# A nanobody against a bacterial putative restriction endonuclease domain

The site on this bacterial putative restriction endonuclease domain-containing protein posed a mixed chemical problem. Hydrophobic side chains on a strand lay beside loops rich in charges and backbone polar groups, so a binder had to cover the greasy surface while replacing the hydrogen bonds that polar atoms lost with water. All structures here were computed, and every verdict on binding came from prediction rather than measurement.

Target sequence: MNWQEVCDDPTLRDLPYKIELNEWGQIVMSPATSRHSILQGLLIDVLNRLKKDGLVLPECPIQTSKGVKVPDVVWVSSLFLNEHGDETPFEKAAEVCIEVLSPSNTQQEMEEKRELYFARGAKEVWLCDEQGNLSFYDCTGPLTNSSLFPGITRIESIHLH

Starting nanobody: QVQLVESGGGSVQAGGSLRLSCAASGSLSSFLAVGWFRQAPGKEREGVAALITNNGSTYYANSVKGRFTVSLDNAKNTVYLQMNSLKPEDTALYYCAAANPSKMRGRFFDLFKYWGQGTQVTVSA

Co-folded model of the target and the binder:
Amino acid sequence: MNWQEVCDDPTLRDLPYKIELNEWGQIVMSPATSRHSILQGLLIDVLNRLKKDGLVLPECPIQTSKGVKVPDVVWVSSLFLNEHGDETPFEKAAEVCIEVLSPSNTQQEMEEKRELYFARGAKEVWLCDEQGNLSFYDCTGPLTNSSLFPGITRIESIHLH
Amino acid sequence: QVQLVESGGGSVQAGGSLRLSCAASGSLSSFLAVGWFRQAPGKEREGVAALITNNGSTYYANSVKGRFTVSLDNAKNTVYLQMNSLKPEDTALYYCAAANPSKMRGRFFDLFKYWGQGTQVTVSA
């Protein structure tokens, strides 16, 4: 199965799952908790307010050497959007790729995704834990701070109840 | 609930210019993006231009780059499409459109879910 077939399949529409493809074109579905969805929404809202260029979006598909991978949140510059916005999946990784951790994720899975995104040209990859704490990476390894979003360290919610 | 109403369409000779306007019943700046689509006879509706409301970043279809300019006037709550160097291939029904954030399984223009009724643009050779 290719990504266009995923986009065109009405039975895959509106499912409470993130949909990816592995390197054999098989569908991989990941359920999201309410907390994962809240953190994802907060990331989008906060990061869009901070950046004076480009766009922060949920779940943009990226073609990798190991299939189509979907970061929970991305930031793309206006230049990237103009070059790649008519592609699905994106042939290059978004400049910032963010994964929101859930209980089903393993550290090895996240490390593999980071490598795939960097191989496709991501500048930074972030992890957001269940408390909203952010970890940043570039292709050389961990970063203390994001260069693209300076000063951010965590995502806070007013209320989660 | 949000109503989008286009105006400024009409007939023009090739090489001419038109400016389309779109008024909204609700705040355009509350959307992620606002923009324009078009549908020529016998063709599918296609995205033309978009503007990201919080920072003014723009996105254009390749067929209109350098000729069309999208802009937003927040004070008038109006989005514009300035169309210059018009060609007969630009003849279409033009729609104002808006997008909210959602999962991007498709292309950027697939995020747009709110449209107006359209205004006709006709470009004669």
């Amino acid at each position: 199965m290719n990504w266009q077939e995923v986009c065109d399949d009405p039975t895959l529409r509106d499912l409470p799952y993130k949909i990816e493809l592995n390197e054999w074109g098989q569908i991989v579905m990941s359920p999201a908790t309410s907390r994962h969805s809240i953190l994802q929404g907060l990331l989008i809202d906060v990061l869009n307010r901070l950046k004076k260029d480009g766009l922060v979006l949920p779940e943009c598909p990226i073609q990798t050497s190991k299939g189509v991978k979907v970061p929970d949140v991305v930031w793309v510059s206006s230049l990237f959007l103009n070059e790649h916005g008519d592609e699905t999946p994106f042939e290059k990784a978004a400049e910032v790729c963010i994964e929101v951790l859930s209980p089903s994720n393993t550290q090895q899975e996240m490390e593999e995704k980071r490598e795939l995104y960097f191989a496709r040209g991501a500048k930074e990859v972030w992890l957001c834990d269940e408390q909203g704490n952010l970890s940043f990476y570039d292709c050389t390894g961990p970063l203390t701070n994001s260069s693209l979003f300076p000063g951010i360290t965590r995502i806070e919610s007013i209320h989660l109840h | 609930q949000v109503q989008l109403v286009e105006s400024g369409g009409g007939s023009v000779q090739a090489g001419g210019s038109l400016r389309l306007s779109c008024a909204a019943s609700g705040s355009l700046s509350s959307f992620l993006a606002v923009g324009w689509f078009r549908q020529a006879p016998g063709k599918e509706r296609e995205g033309v231009a978009a503007l990201i409301t919080n920072n003014g970043s723009t996105y254009y279809a390749n067929s209109v780059k350098g000729r069309f300019t999208v802009s937003l006037d927040n004070a008038k709550n109006t989005v514009y499409l300035q169309m210059n160097s018009l060609k007969p291939e630009d003849t279409a029904l033009y729609y104002c459109a808006a997008a909210n954030p959602s999962k991007m399984r498709g292309r950027f223009f697939d995020l747009f879910k709110y449209w107006g009724q359209g205004t006709q643009v006709t470009v004669s050779a």

Numbering ran sequentially along each chain, without an antibody scheme. In the starting model, the nanobody's CDR2 loop lay against target residues 52–55 and 81–86, while CDR3 reached across the target's L55–P58 strand toward its T88 loop and N-terminus. Each variant was made from the current lead, initially this starting design, and compared with it.

## The CDR2 surface and nearby CDR3 positions

T58Y+S102I underperformed the current lead in silico. The backbone of binder T58 had hydrogen-bonded to target N82, which Y58 only grazed, and I102 made as little contact with target P58 as serine had. The salt bridge from binder K103 to target E59 also disappeared, although contacts formed elsewhere. Neither change could be blamed alone.

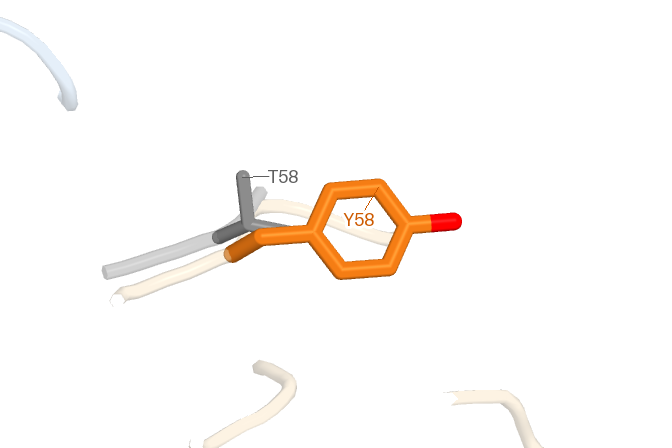
T58Y is shown with the old side chain gray and the new one orange; target residues, blue in close-ups, were too distant to be drawn here. Throughout, dashed lines are the polar contacts of just the one model drawn; the text counts only contacts that most of the models share.

N55D+L111Y was predicted to bind far more weakly. Binder N55 had rested against target K52 and D53 and hydrogen-bonded to the G54 backbone, while binder L111 had touched target L57. The variant could not be placed reliably, so charge repulsion from target D53 and crowding by tyrosine remained only possibilities.

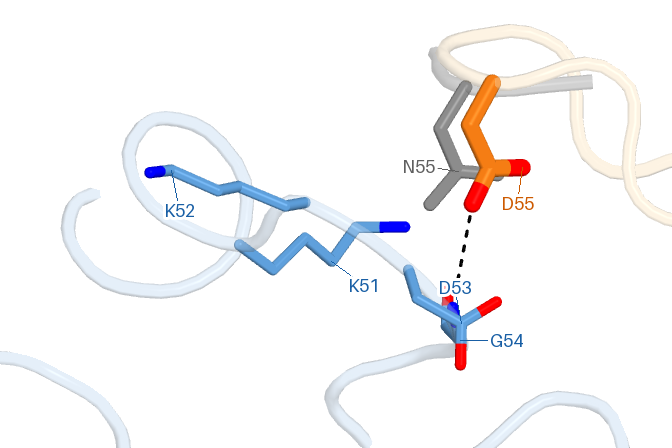
N55D is shown beside target K51, K52, D53 and G54.

## CDR3 across the strand and its neighboring loops

With R105G, the design underperformed by a wide margin in silico. Glycine kept the backbone hydrogen bonds to target W3 and T88, but lost arginine's packing against target W3 and C7 and its bond to the L12 backbone. Both the missing side chain and glycine's flexibility may have contributed.

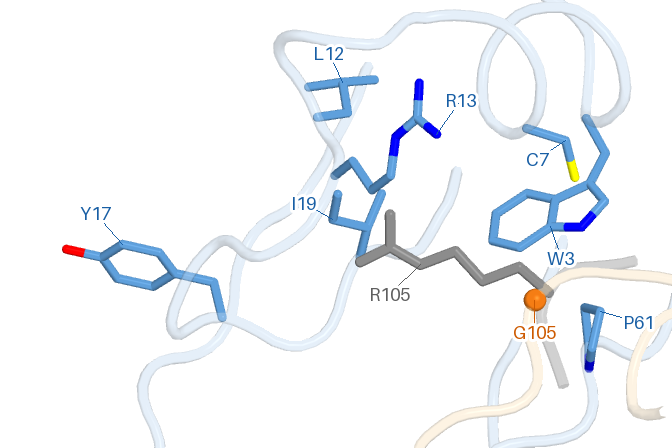
R105G is shown with target residues including W3, C7 and L12.

P101I was predicted to bind more tightly and became the current lead. Proline had made no steady contact with the target, whereas isoleucine reached target I44 and P58. Covering these nonpolar side chains plausibly helped, as might releasing proline's constraint on the loop.

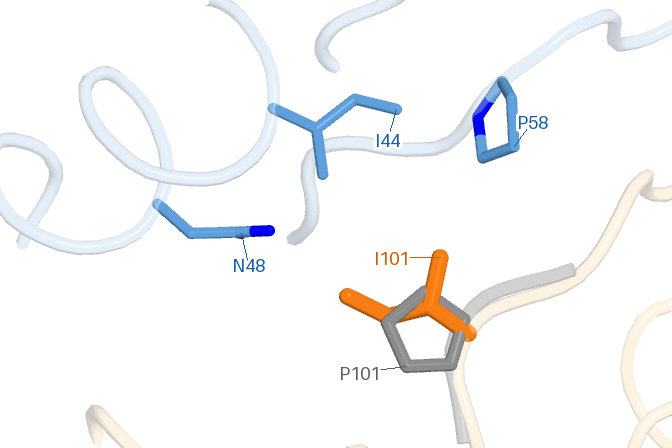
P101I is shown near target I44, N48 and P58.

F108V greatly underperformed in silico. Valine retained the contacts with target L81 and G85, including the backbone hydrogen bond, but no longer reached target L55. CDR2 also lost hydrogen bonds to target N48 and D53. The phenyl ring apparently spanned a space between two leucines that valine was too small to fill.

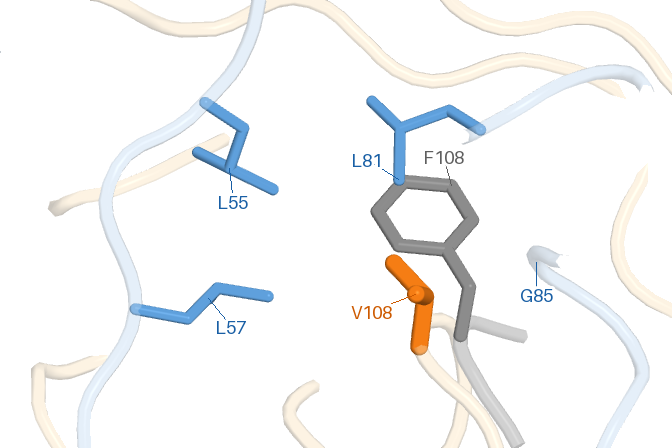
F108V is shown among target L55, L57, L81 and G85.

For S102L+R107G, the prediction was much weaker binding. Binder R107 had lain against target D86 and T88 and formed a salt bridge with D86, while glycine scarcely met that loop. L102, like serine, only brushed target P58. Losing the arginine seemed the likelier cause, though the pair did not isolate it.

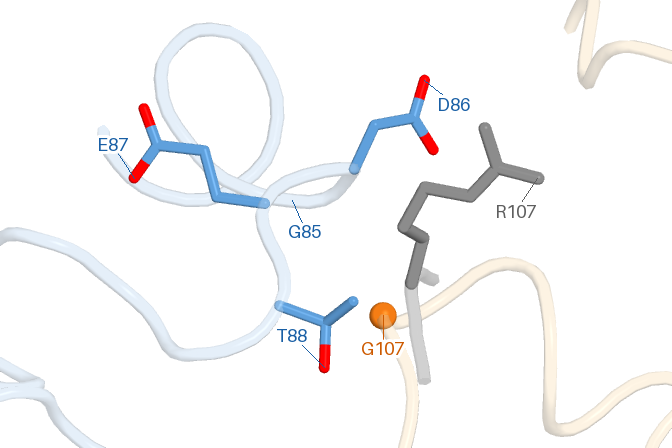
R107G is shown beside target G85, D86, E87 and T88.

I101L performed about the same as the current lead in silico, so I101 stayed. Leucine kept the contacts with target I44 and P58 and added target L57, but binder L111 lost its own contact with that residue. The trade may have brought little net benefit.

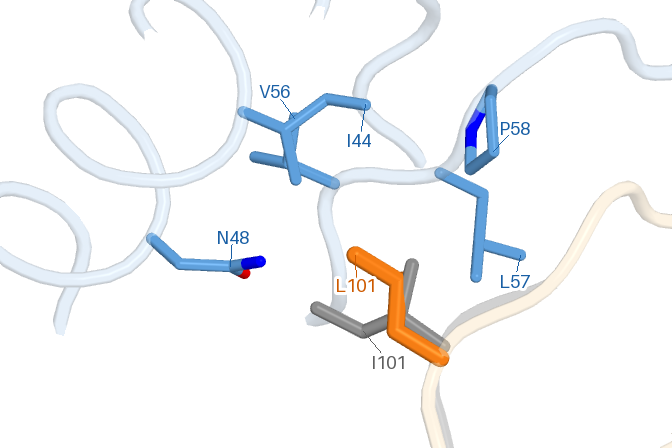
I101L is shown with target residues including I44, L57 and P58.

M104A+R105T was predicted to bind more weakly. Methionine had touched target L57, C60 and F90; alanine kept only C60, while gaining a backbone hydrogen bond to target P58. Threonine preserved the backbone bonds at binder position 105 but lost the packing against target W3 and the bond to L12. Both changes removed contacts, and their effects could not be separated.

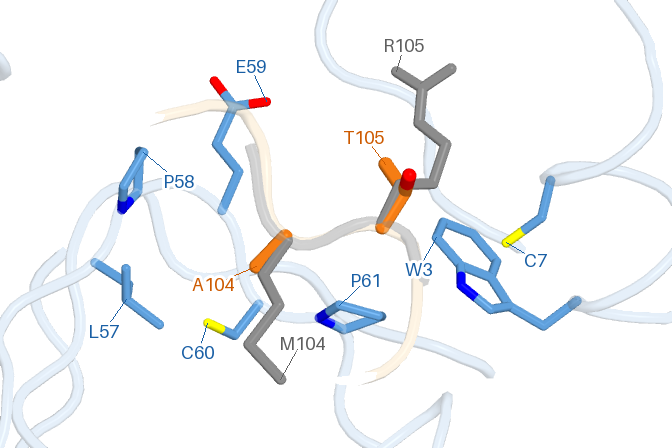
M104A+R105T is shown with target residues including W3, C7, L57, P58 and C60.

M104L outperformed the current lead in silico and was carried forward with P101I. Leucine touched the same target residues as methionine, L57, C60 and F90, and binder R105 gained contact with target C7. The contacts explained little, but the less flexible leucine may have filled this hydrophobic patch at a lower entropic cost.

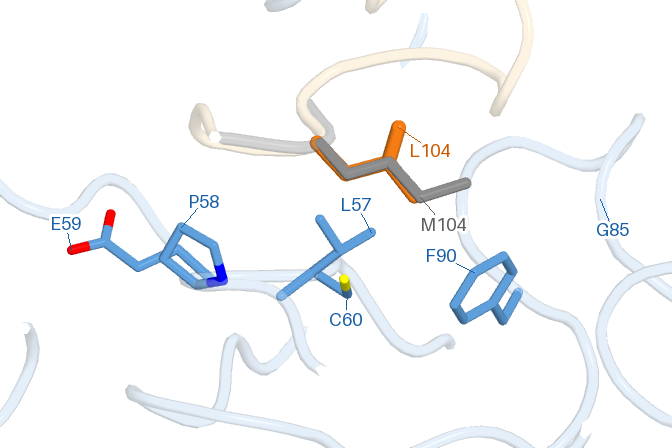
M104L is shown with target residues including L57, C60 and F90.

G106A underperformed sharply in silico. Both residues only skimmed target C7, E87 and T88, yet binder Y59 lost its contacts with target G85 and D86. Local contacts did not explain the result. Glycine can adopt backbone angles that are unfavorable for alanine, and the loop may have needed such a turn.

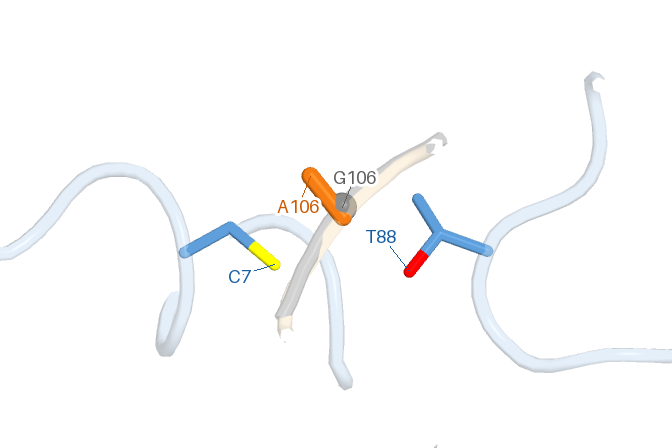
G106A is shown near target C7 and T88.

L104Y was predicted to bind much more weakly. Tyrosine kept leucine's packing partners and added hydrogen bonds to the backbone of target P58 and G85, while binder R105 lost its packing against target W3. The added bonds did not foretell the outcome; perhaps the bulky ring strained the fit of the loop.

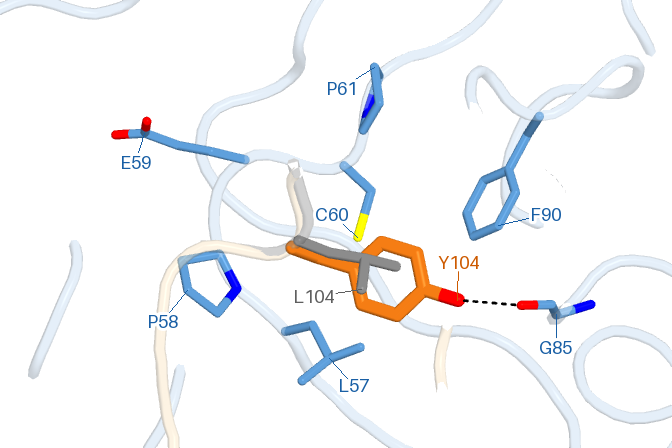
L104Y is shown with target residues including P58, C60, G85 and F90.

In silico, L104I underperformed the current lead. Isoleucine touched target C60 but lost L57 and F90. Since the two side chains are isomers, shape was the probable cause, with branching next to the backbone suiting this patch less well.

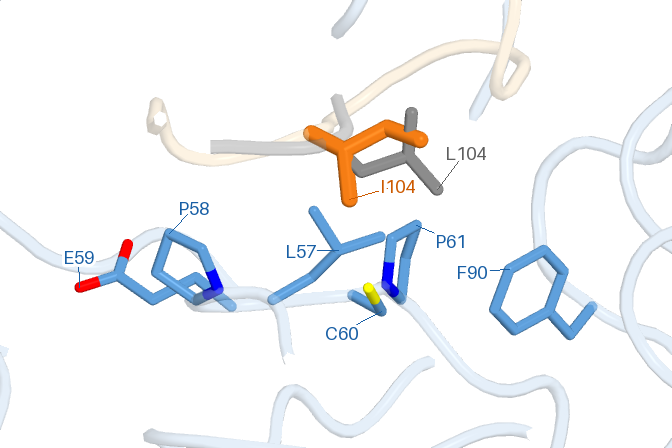
L104I is shown with target residues including L57, C60 and F90.

## Where CDR2 and CDR3 met around target L55

F108H led to far weaker predicted binding. Phenylalanine had contacted target L55, L81 and G85, but the histidine variant yielded no dependable bound structure. A smaller, more polar ring was presumably a poor partner for the two leucines.

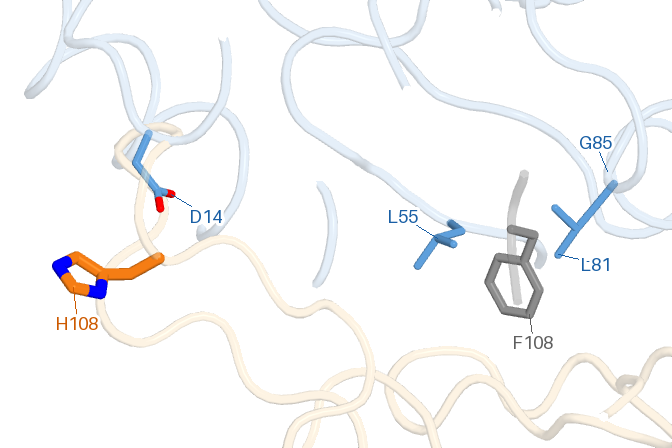
F108H is laid onto the earlier design's pose, with target D14, L55, L81 and G85.

I52T underperformed in silico. Threonine still touched target L55, but binder Y59 lost its contacts with target G85 and D86, and binder L104 lost target L57. A smaller, hydroxyl-bearing side chain may have covered the leucine less well and let neighboring residues shift.

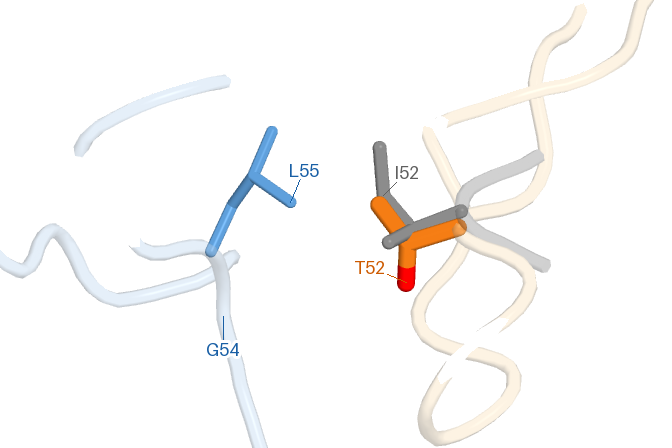
I52T is shown beside target G54 and L55.

N54D+S57T was predicted to bind more tightly, and both changes entered the current lead. Binder D54 exchanged asparagine's hydrogen bond to the target N48 backbone for a salt bridge with target K51. Binder T57 kept the bond to the target G54 backbone, lost the one to D53 and gained packing against S78. CDR3 contacts also shifted, with new backbone bonds to target E59 and T88 but the loss of the bond to W3 and the packing against I44. The charge pair, the extra methyl group or both could have been responsible.

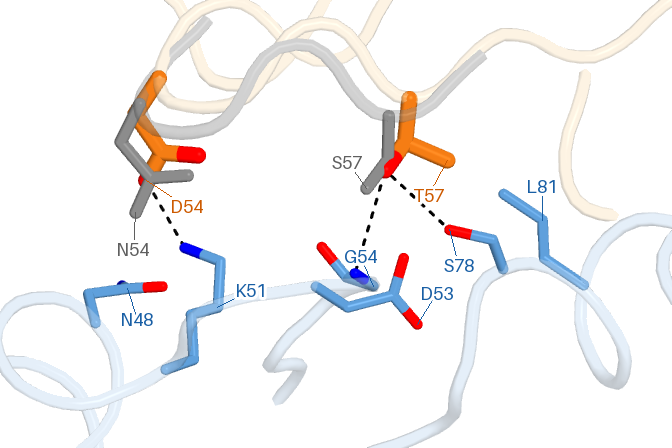
N54D+S57T is shown with target residues including N48, K51, G54 and S78.

I101L, made on this new background, left predicted binding essentially unchanged, and I101 was retained. Isoleucine now touched only target P58, whereas leucine also reached I44 and L57. The extra contacts brought no clear advantage, suggesting that either aliphatic side chain was sufficient.

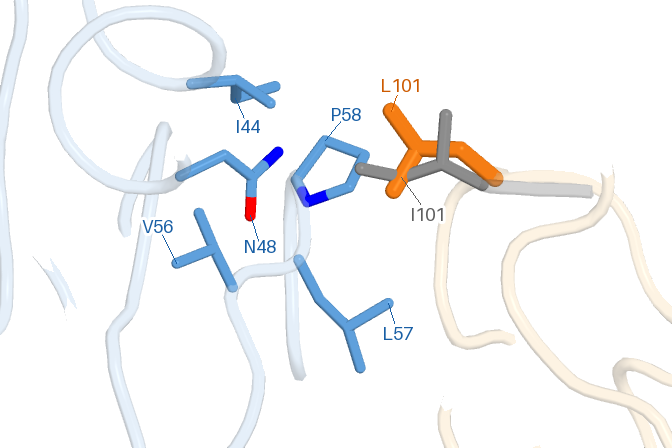
I101L is shown near target I44, N48, V56, L57 and P58.

F108I underperformed the current lead in silico. Like valine, isoleucine kept the contacts with target L81 and G85 but missed L55. Hydrophobicity alone seemed insufficient without the reach of the phenyl ring.

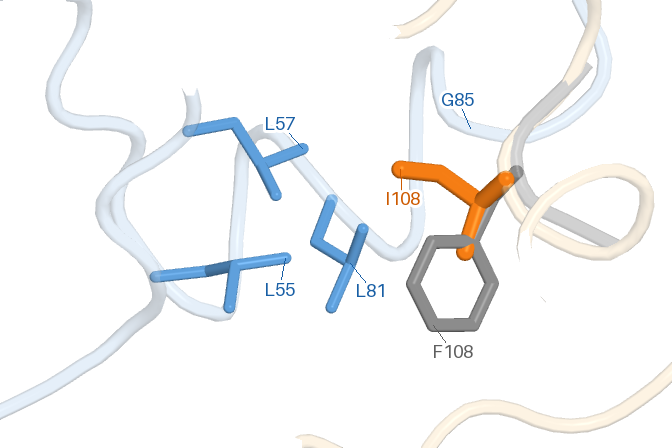
F108I is shown among target L55, L57, L81 and G85.

## The interface as a whole

The best design carried N54D+S57T+P101I+M104L. It was predicted to bind far more tightly than the starting nanobody, with a confidently modeled interface.

Final nanobody: QVQLVESGGGSVQAGGSLRLSCAASGSLSSFLAVGWFRQAPGKEREGVAALITDNGTTYYANSVKGRFTVSLDNAKNTVYLQMNSLKPEDTALYYCAAANISKLRGRFFDLFKYWGQGTQVTVSA

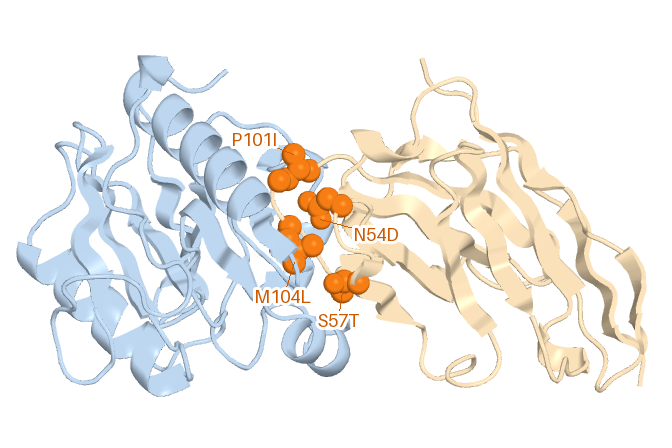
The final complex is shown with the target pale blue, the binder pale orange and the side chains changed by N54D+S57T+P101I+M104L as orange spheres.

The predictions favored a binder with carefully shaped hydrophobic side chains: phenylalanine at 108 between target L55 and L81, leucine at 104 against target C60 and F90, isoleucine at 52 on target L55, and isoleucine or leucine at 101 over target P58. Around these, they favored keeping binder R105 against the target's N-terminal region and glycine at 106. With less certainty, because the evidence came from paired changes, they supported binder R107 beside target D86, binder D54 and T57 near target K51 and S78, and retaining binder N55, T58 and L111.

The changes to avoid, by the same predictions, were smaller or polar residues at binder position 108, tyrosine or isoleucine at 104, threonine at 52, glycine at 105 and even a methyl group at 106.